# Nanobody mutations against a Nocardia tautomerase enzyme

A strand arginine, exposed and positively charged, was the most distinctive residue of this site on the tautomerase enzyme from Nocardia otitidiscaviarum. The sequence used may be one domain of the protein.

Target sequence: MGHPGSQYYNPDLRPDEIDTLLRTNYLLVQASRAALGLISSEIVGMAVEPRPGAIVIHVAATRETPALAEDLDDIVSDLHASLSGGPEQNSVIITRVHRGWPDATWHSGSYAPFYIAKPDDD

Starting nanobody sequence: EVQLQESGGGLVQAGGSLRLSCAASGRILSNAMLGWFRQAPGKEREFVAEILWSADLPYYADSVKGRFTISRDNAKNTVYLQMNSLKPEDTAVYYCAAINGYSGEYQYWGQGTQVTVSS

Folding the sequences together gives this model.
Amino acid sequence: MGHPGSQYYNPDLRPDEIDTLLRTNYLLVQASRAALGLISSEIVGMAVEPRPGAIVIHVAATRETPALAEDLDDIVSDLHASLSGGPEQNSVIITRVHRGWPDATWHSGSYAPFYIAKPDDD
Amino acid sequence: EVQLQESGGGLVQAGGSLRLSCAASGRILSNAMLGWFRQAPGKEREFVAEILWSADLPYYADSVKGRFTISRDNAKNTVYLQMNSLKPEDTAVYYCAAINGYSGEYQYWGQGTQVTVSS
């Protein structure tokens, strides 16, 4: 039985590739929603990395502060709440903070970025 | 500050098994990640496996999935790497490493233990 969302993806993809993209897109939406209002100026990038049984939230930050840790805890709590009752309700959410701006690896591989700050013109 | 000490390395024949231990000392936070890396002569250090300290949630490099098992004993502050079906390609110095907090990069490293797999 075909997946209901498959018509929106490249028809050359195998079924396992489609399942991976659907999971990633679902998590992107949920993580983006969970971060609303909680992305402070020191956060310059955010990405989702789905793993078996886990969701890694990557955060690029110019400073690591106690306030950042508190904001990340709030984002994780909101994400956990939004996943309740759905296919990811039992997934463990892991946060990883990277000092500095996102590099080229954020646009390749297993990361799915959903926020990259605009650098200042100065 | 976290200090890490590996043990259990040695010489083993291909197809054999070996179990590495990593004793951690210092304050380990519940969100810590402990892992194993390896470095063969002339190669870059590569990721092998990691486990979230607070949960039984392992993650493996593709090259070792199905053959290696990472596990933890929180009472002993120790992480294990059970290596089965060893191949000569697994020959390397194995390092225990830790993230103690939210960092995206491993901060603490052990001294390494040599694993040699003979064909």

Numbering is sequential along each chain, not an antibody scheme. The arginine is the target's Arg51. Near it lie the target's loop residues Pro52 and Gly53, then Ala54, and a second strand running from Val92 to His98, mostly greasy but carrying Arg96. In the starting model, the binder's Glu50 formed a salt bridge with Arg51, CDR2 side chains covered the greasy patch, and CDR3 paired backbone to backbone with Val97. All structures and binding effects here are computed estimates, and only experiments could confirm them.

1. The first mutant put tyrosine in place of Glu50 in CDR2, the residue that held the salt bridge with the target's Arg51. The mutant greatly underperformed the starting design in silico, so the baseline stayed as it was. The model gave no reliable placement, and so no new contacts to read. Tyrosine carries no negative charge to answer Arg51, which probably explains the loss.

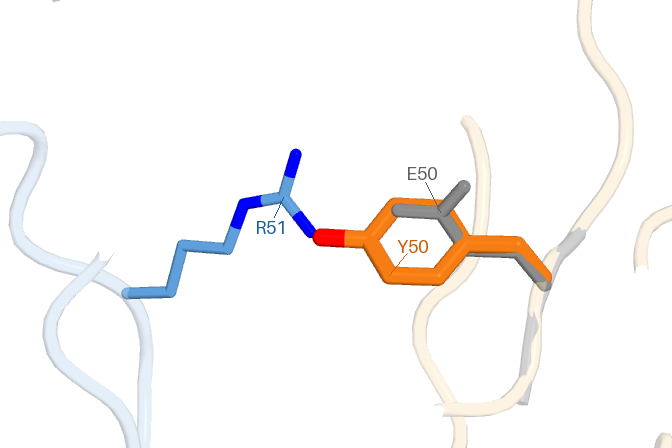
Tyrosine in place of the binder's Glu50, laid onto the earlier design's pose near the target's Arg51, with the old side chain gray, the new one orange and the target blue. These views use one predicted model apiece and draw its polar contacts as dashes; a bond that most other predictions lack is treated as absent in the text.

2. Next came aspartate in place of Tyr102 in CDR3. The tyrosine had hydrogen-bonded to the target's Asp73, packed against Thr95 and Val97, and paired with Val97 through its backbone. In silico, the mutant outperformed the baseline by a wide margin, and Asp102 was carried forward. Only the backbone pairing with Val97 remained, so the listed contacts do not explain the gain.

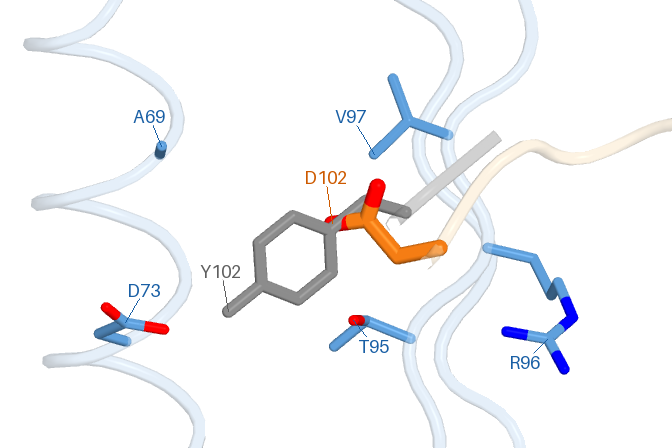
Aspartate in place of the binder's Tyr102, near the target's Asp73, Thr95, Arg96 and Val97.

3. This mutant combined tryptophan in place of Tyr59 in CDR2 with tyrosine in place of Ile99 in CDR3. Tyr59 had rested on the target's Arg51 and Pro52, and Ile99 on Arg96. The modelled interaction became much weaker, and neither mutation was kept. Trp59 touched Arg51 and Ala54 and its side chain hydrogen-bonded to the backbone of Pro52, while Tyr99 packed against and hydrogen-bonded to Arg96. However, the binder's Met33 lost Arg96, and Leu57 exchanged Ala54 and Val92 for Gly53. Those lost greasy contacts may have outweighed the gains; the two mutations cannot be separated.

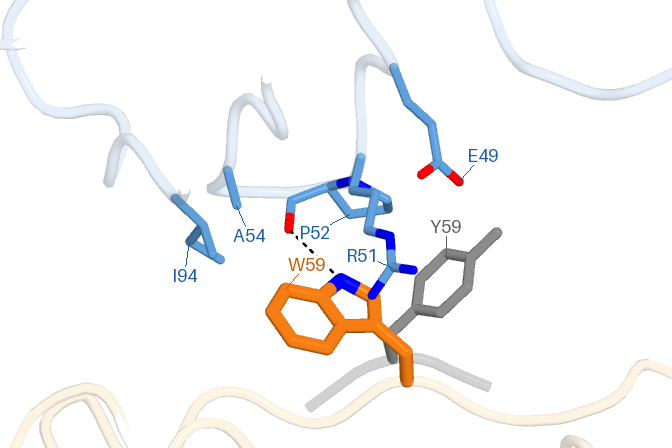
Tryptophan in place of the binder's Tyr59, near the target's Arg51, Pro52 and Ala54.

4. Here phenylalanine in place of Leu52 was paired with serine in place of Tyr59, both in CDR2. Leu52 had covered the target's Ile94, and Tyr59 had lain against Arg51 and Pro52. Predicted binding fell sharply, and the baseline was unchanged. No dependable pose emerged. Serine is small and polar and cannot replace the tyrosine's aromatic surface, a plausible cause, though the share of each mutation is unknown.

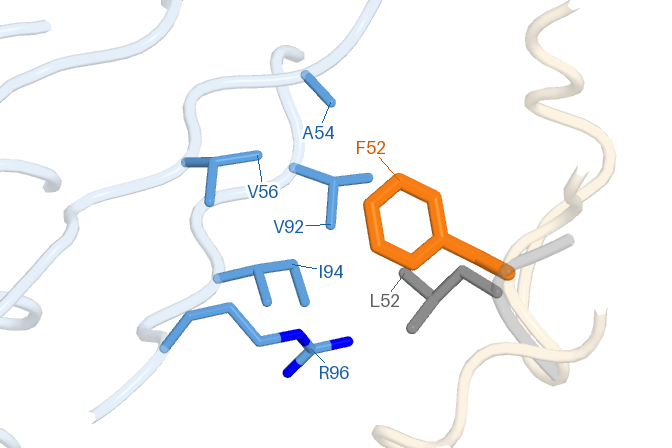
Phenylalanine in place of the binder's Leu52, near the target's Ala54, Val92 and Ile94.

5. Two more CDR2 mutations were joined: phenylalanine in place of Leu57, which had packed against the target's Ala54 and Val92, and asparagine in place of Tyr59, which had touched Arg51 and Pro52. The mutant fell far short of the baseline in silico, and both mutations were dropped. Again the model offered no trustworthy contacts. Asparagine's lack of an aromatic ring may have contributed, but the pair leaves the blame undivided.

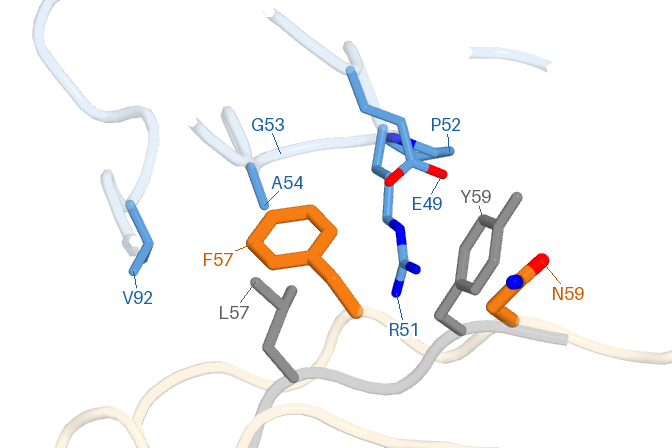
Phenylalanine in place of the binder's Leu57 and asparagine in place of Tyr59, near the target's Arg51, Pro52, Ala54 and Val92.

6. Phenylalanine in place of Leu52 was then modelled by itself; the leucine had covered the target's Ile94. The mutant underperformed in silico, clearly though not drastically, and Leu52 stayed. Phe52 kept Ile94 and added Ala54, but the binder's Met33 lost Arg96 and Leu57 traded Ala54 for Gly53. The new contact probably did not repay those losses among its neighbours.

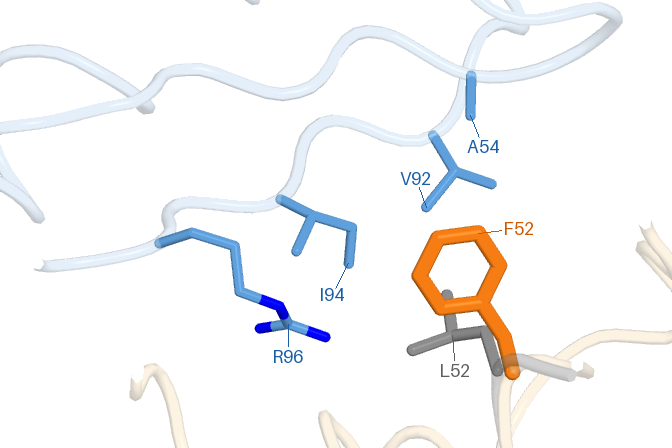
Phenylalanine in place of the binder's Leu52, near the target's Ala54, Ile94 and Arg96.

7. The same phenylalanine in place of Leu52 was combined with tyrosine in place of Leu57. Leu52 had packed against the target's Ile94, and Leu57 against Ala54 and Val92. The modelled interaction weakened greatly, leaving the baseline in force. No firm pose was found. Since Phe52 alone had cost less against this same baseline, Tyr57 seemed to add to the harm, perhaps because it is larger and more polar than leucine beside a greasy patch.

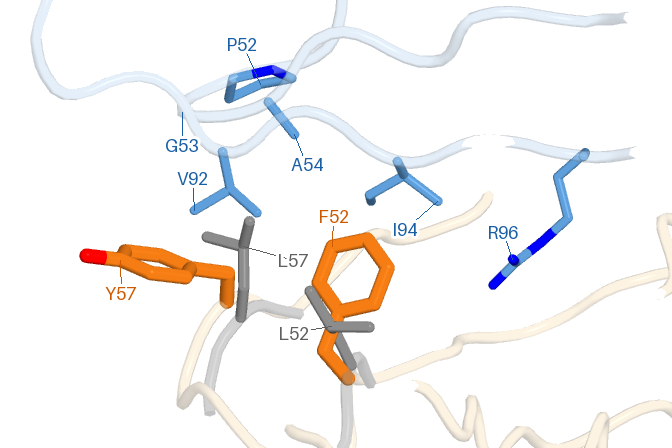
Tyrosine in place of the binder's Leu57 and phenylalanine in place of Leu52, laid onto the earlier design's pose near the target's Ala54, Val92 and Ile94.

8. This mutant carried valine in place of Leu57 in CDR2 and alanine in place of Gly104 in CDR3. Leu57 had packed against the target's Ala54 and Val92, while Gly104 had paired with Val97 through its backbone. It outperformed the baseline in silico by a plain margin, and both mutations were carried forward. Val57 touched Gly53 and Ala54. Ala104 kept the backbone pairing and added contacts with Arg96 and His98, although the binder's Tyr59 lost Pro52. Ala104's added side chain may have helped, but the pair does not show which mutation mattered.

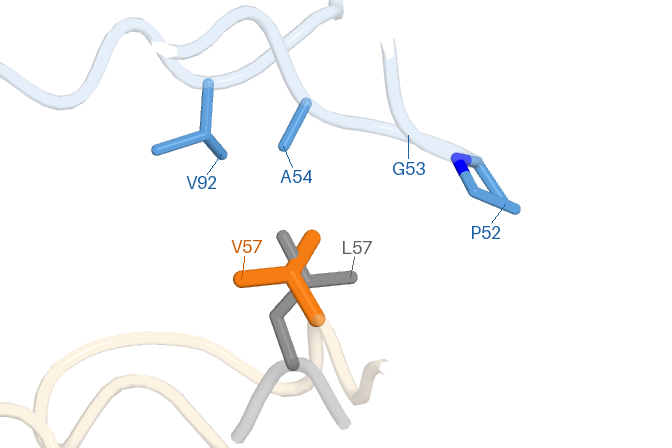
Valine in place of the binder's Leu57, near the target's Gly53, Ala54 and Val92.

9. On the new baseline, phenylalanine in place of Leu52 was joined by leucine in place of Ile99. The first residue had packed against the target's Ile94, the second against Arg96. Predicted binding was far weaker, and neither mutation was adopted. The pose was too uncertain to supply contacts. Ile99 and leucine are similar in size and greasiness, so simple chemistry does not explain so large a drop.

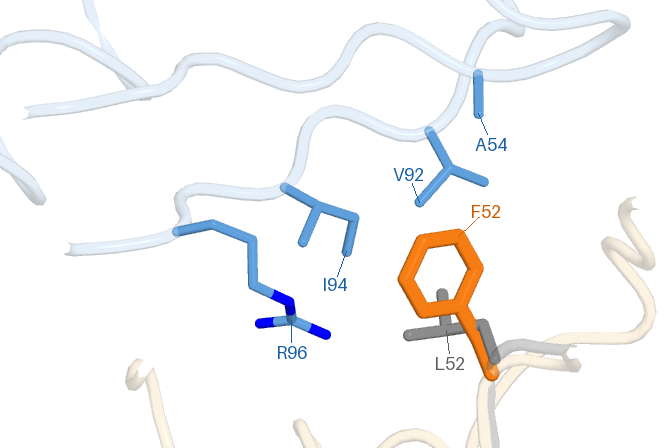
Phenylalanine in place of the binder's Leu52, near the target's Ala54, Val92 and Ile94.

10. A single CDR3 mutation put glycine in place of Ala104, which had packed against the target's Arg96 and His98 and paired with Val97 through its backbone. In silico the mutant underperformed severely, and Ala104 remained. No settled pose was available to show what replaced those contacts. Glycine has no side chain to cover Arg96 and His98, a likely reason for the loss.

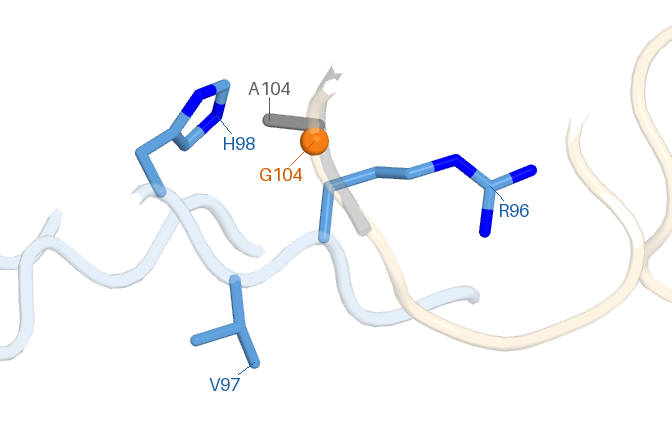
Glycine in place of the binder's Ala104, near the target's Arg96, Val97 and His98.

11. Tyrosine in place of Leu52 was combined with valine in place of Ile99. Leu52 had covered the target's Ile94, and Ile99 had packed against Arg96. The modelled interaction grew plainly stronger, so Tyr52 and Val99 joined the baseline. Tyr52 reached both Val92 and Ile94, and the binder's Ala55 gained Val92, while Val99 held no steady contact with the target. Wider cover of the greasy strand may account for the gain, though the two mutations were not separated.

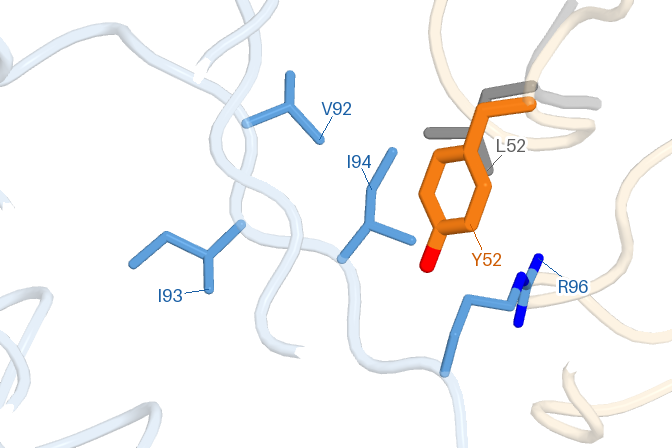
Tyrosine in place of the binder's Leu52, near the target's Val92, Ile94 and Arg96.

12. Isoleucine in place of Tyr52 came next; the tyrosine had packed against the target's Val92 and Ile94. The mutant underperformed the baseline in silico, by a plain margin, and Tyr52 was retained. Ile52 touched only Ile94. The binder's Met33 also lost Ile94, and Val57 lost Gly53 and Val92. The smaller, non-aromatic side chain probably covered too little of the strand.

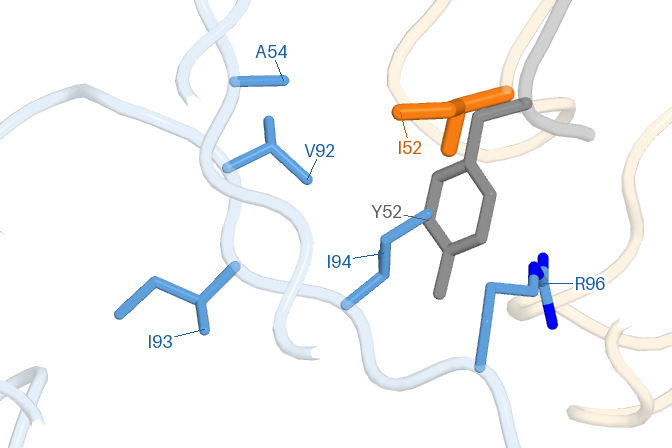
Isoleucine in place of the binder's Tyr52, near the target's Val92 and Ile94.

13. Tryptophan in place of Glu50 was paired with glutamate in place of Tyr59. Glu50 had held the salt bridge with the target's Arg51, and Tyr59 had packed against the same arginine. Predicted binding dropped heavily, and the baseline stood. The model did not yield a pose worth reading. Tryptophan removed the charge at position 50, and the new glutamate at 59 evidently did not make up for it in the prediction.

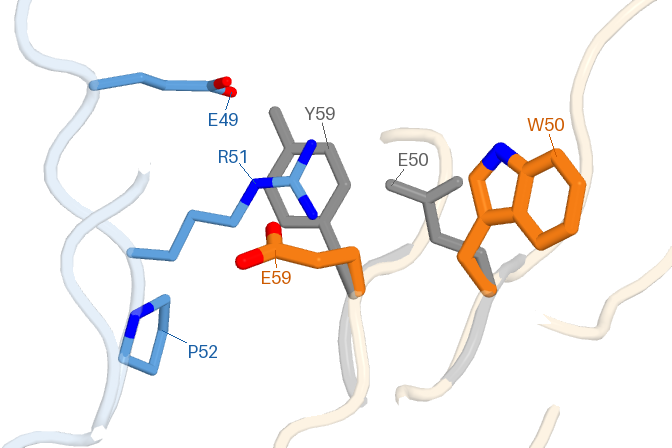
Glutamate in place of the binder's Tyr59 and tryptophan in place of Glu50, laid onto the earlier design's pose near the target's Arg51 and Pro52.

14. Phenylalanine in place of Tyr52 was combined with glycine in place of Val57. Tyr52 had packed against the target's Val92 and Ile94, and Val57 against Gly53, Ala54 and Val92. The mutant was much worse than the baseline in silico, and both mutations were rejected. Phe52 touched Arg51, Val56 and Ile94. Gly57 made backbone hydrogen bonds to Arg51 and Pro52, and the binder's Pro58 gained Pro52, but Met33 lost Ile94. Glycine's missing side chain probably cost greasy cover, though Phe52 may share the blame.

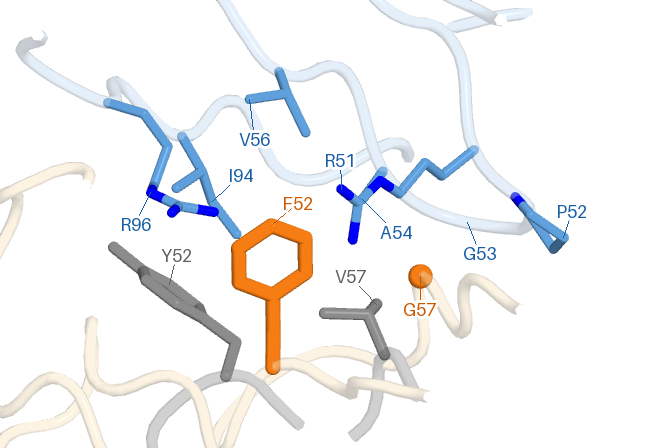
Phenylalanine in place of the binder's Tyr52 and glycine in place of Val57, near the target's Arg51, Pro52, Ala54 and Ile94.

15. Lysine in place of Tyr52 was modelled alone, replacing the ring that had covered the target's Val92 and Ile94. A large loss of predicted binding followed, and Tyr52 stayed. Lys52 kept Ile94 only; the binder's Asp102 gained Thr95, but Val57 lost Gly53. A charged, flexible side chain is probably a poor substitute for an aromatic one over greasy residues.

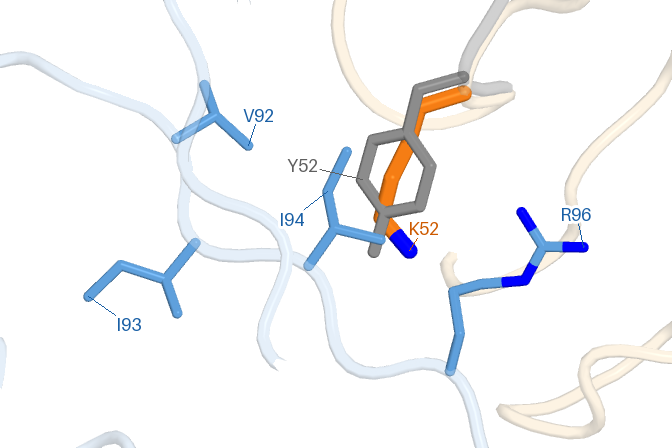
Lysine in place of the binder's Tyr52, near the target's Val92, Ile94 and Arg96.

16. Phenylalanine in place of Met33 altered CDR1, where the methionine had packed against the target's Ile94 and Arg96. The modelled interaction became far weaker, and Met33 was kept. Phe33 touched the same two residues, and the one listed loss was the contact between the binder's Val57 and Gly53. These contacts do not account for so large a fall.

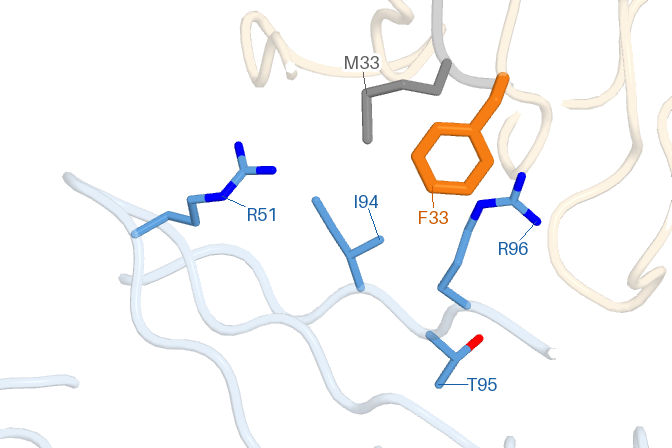
Phenylalanine in place of the binder's Met33, near the target's Ile94 and Arg96.

The overall best was therefore the baseline set by the eleventh mutant, carrying Tyr52, Val57, Val99, Asp102 and Ala104. It was predicted to bind far better than the starting design.

Final design sequence: EVQLQESGGGLVQAGGSLRLSCAASGRILSNAMLGWFRQAPGKEREFVAEIYWSADVPYYADSVKGRFTISRDNAKNTVYLQMNSLKPEDTAVYYCAAVNGDSAEYQYWGQGTQVTVSS

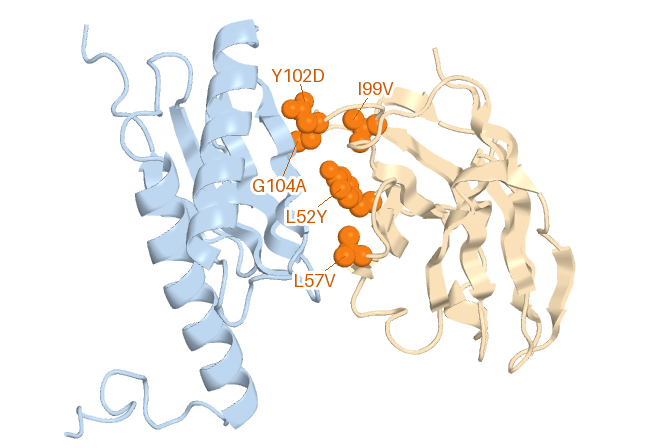
The whole final complex, with the target pale blue, the binder pale orange and the side chains that differ from the start shown as orange spheres.

What the predictions favor is a binder that answers Arg51 with charge and covers the neighbouring strand with well-fitted greasy and aromatic side chains. Position 50 wants a negative charge: glutamate held the salt bridge, and neither aromatic replacement was tolerated. Position 59 appears to want tyrosine against Arg51, although every alternative there was modelled alongside another mutation.

Over Val92 and Ile94, position 52 favors tyrosine. Isoleucine and lysine each lost to it directly; phenylalanine alone lost to the earlier leucine. Position 57 seems to suit a compact greasy residue such as valine, while larger aromatics and glycine are best avoided, with the caution that all were modelled in pairs. Position 33 favors methionine over phenylalanine, for reasons the contacts leave open.

In CDR3, the backbone pairing with Val97 is worth preserving. Alanine at 104 adds cover over Arg96 and His98, and glycine there is a poor choice in the improved design. Aspartate at 102 was strongly favored over tyrosine, without a clear explanation. Valine at 99 was accepted only together with Tyr52, so its own value remains unsettled.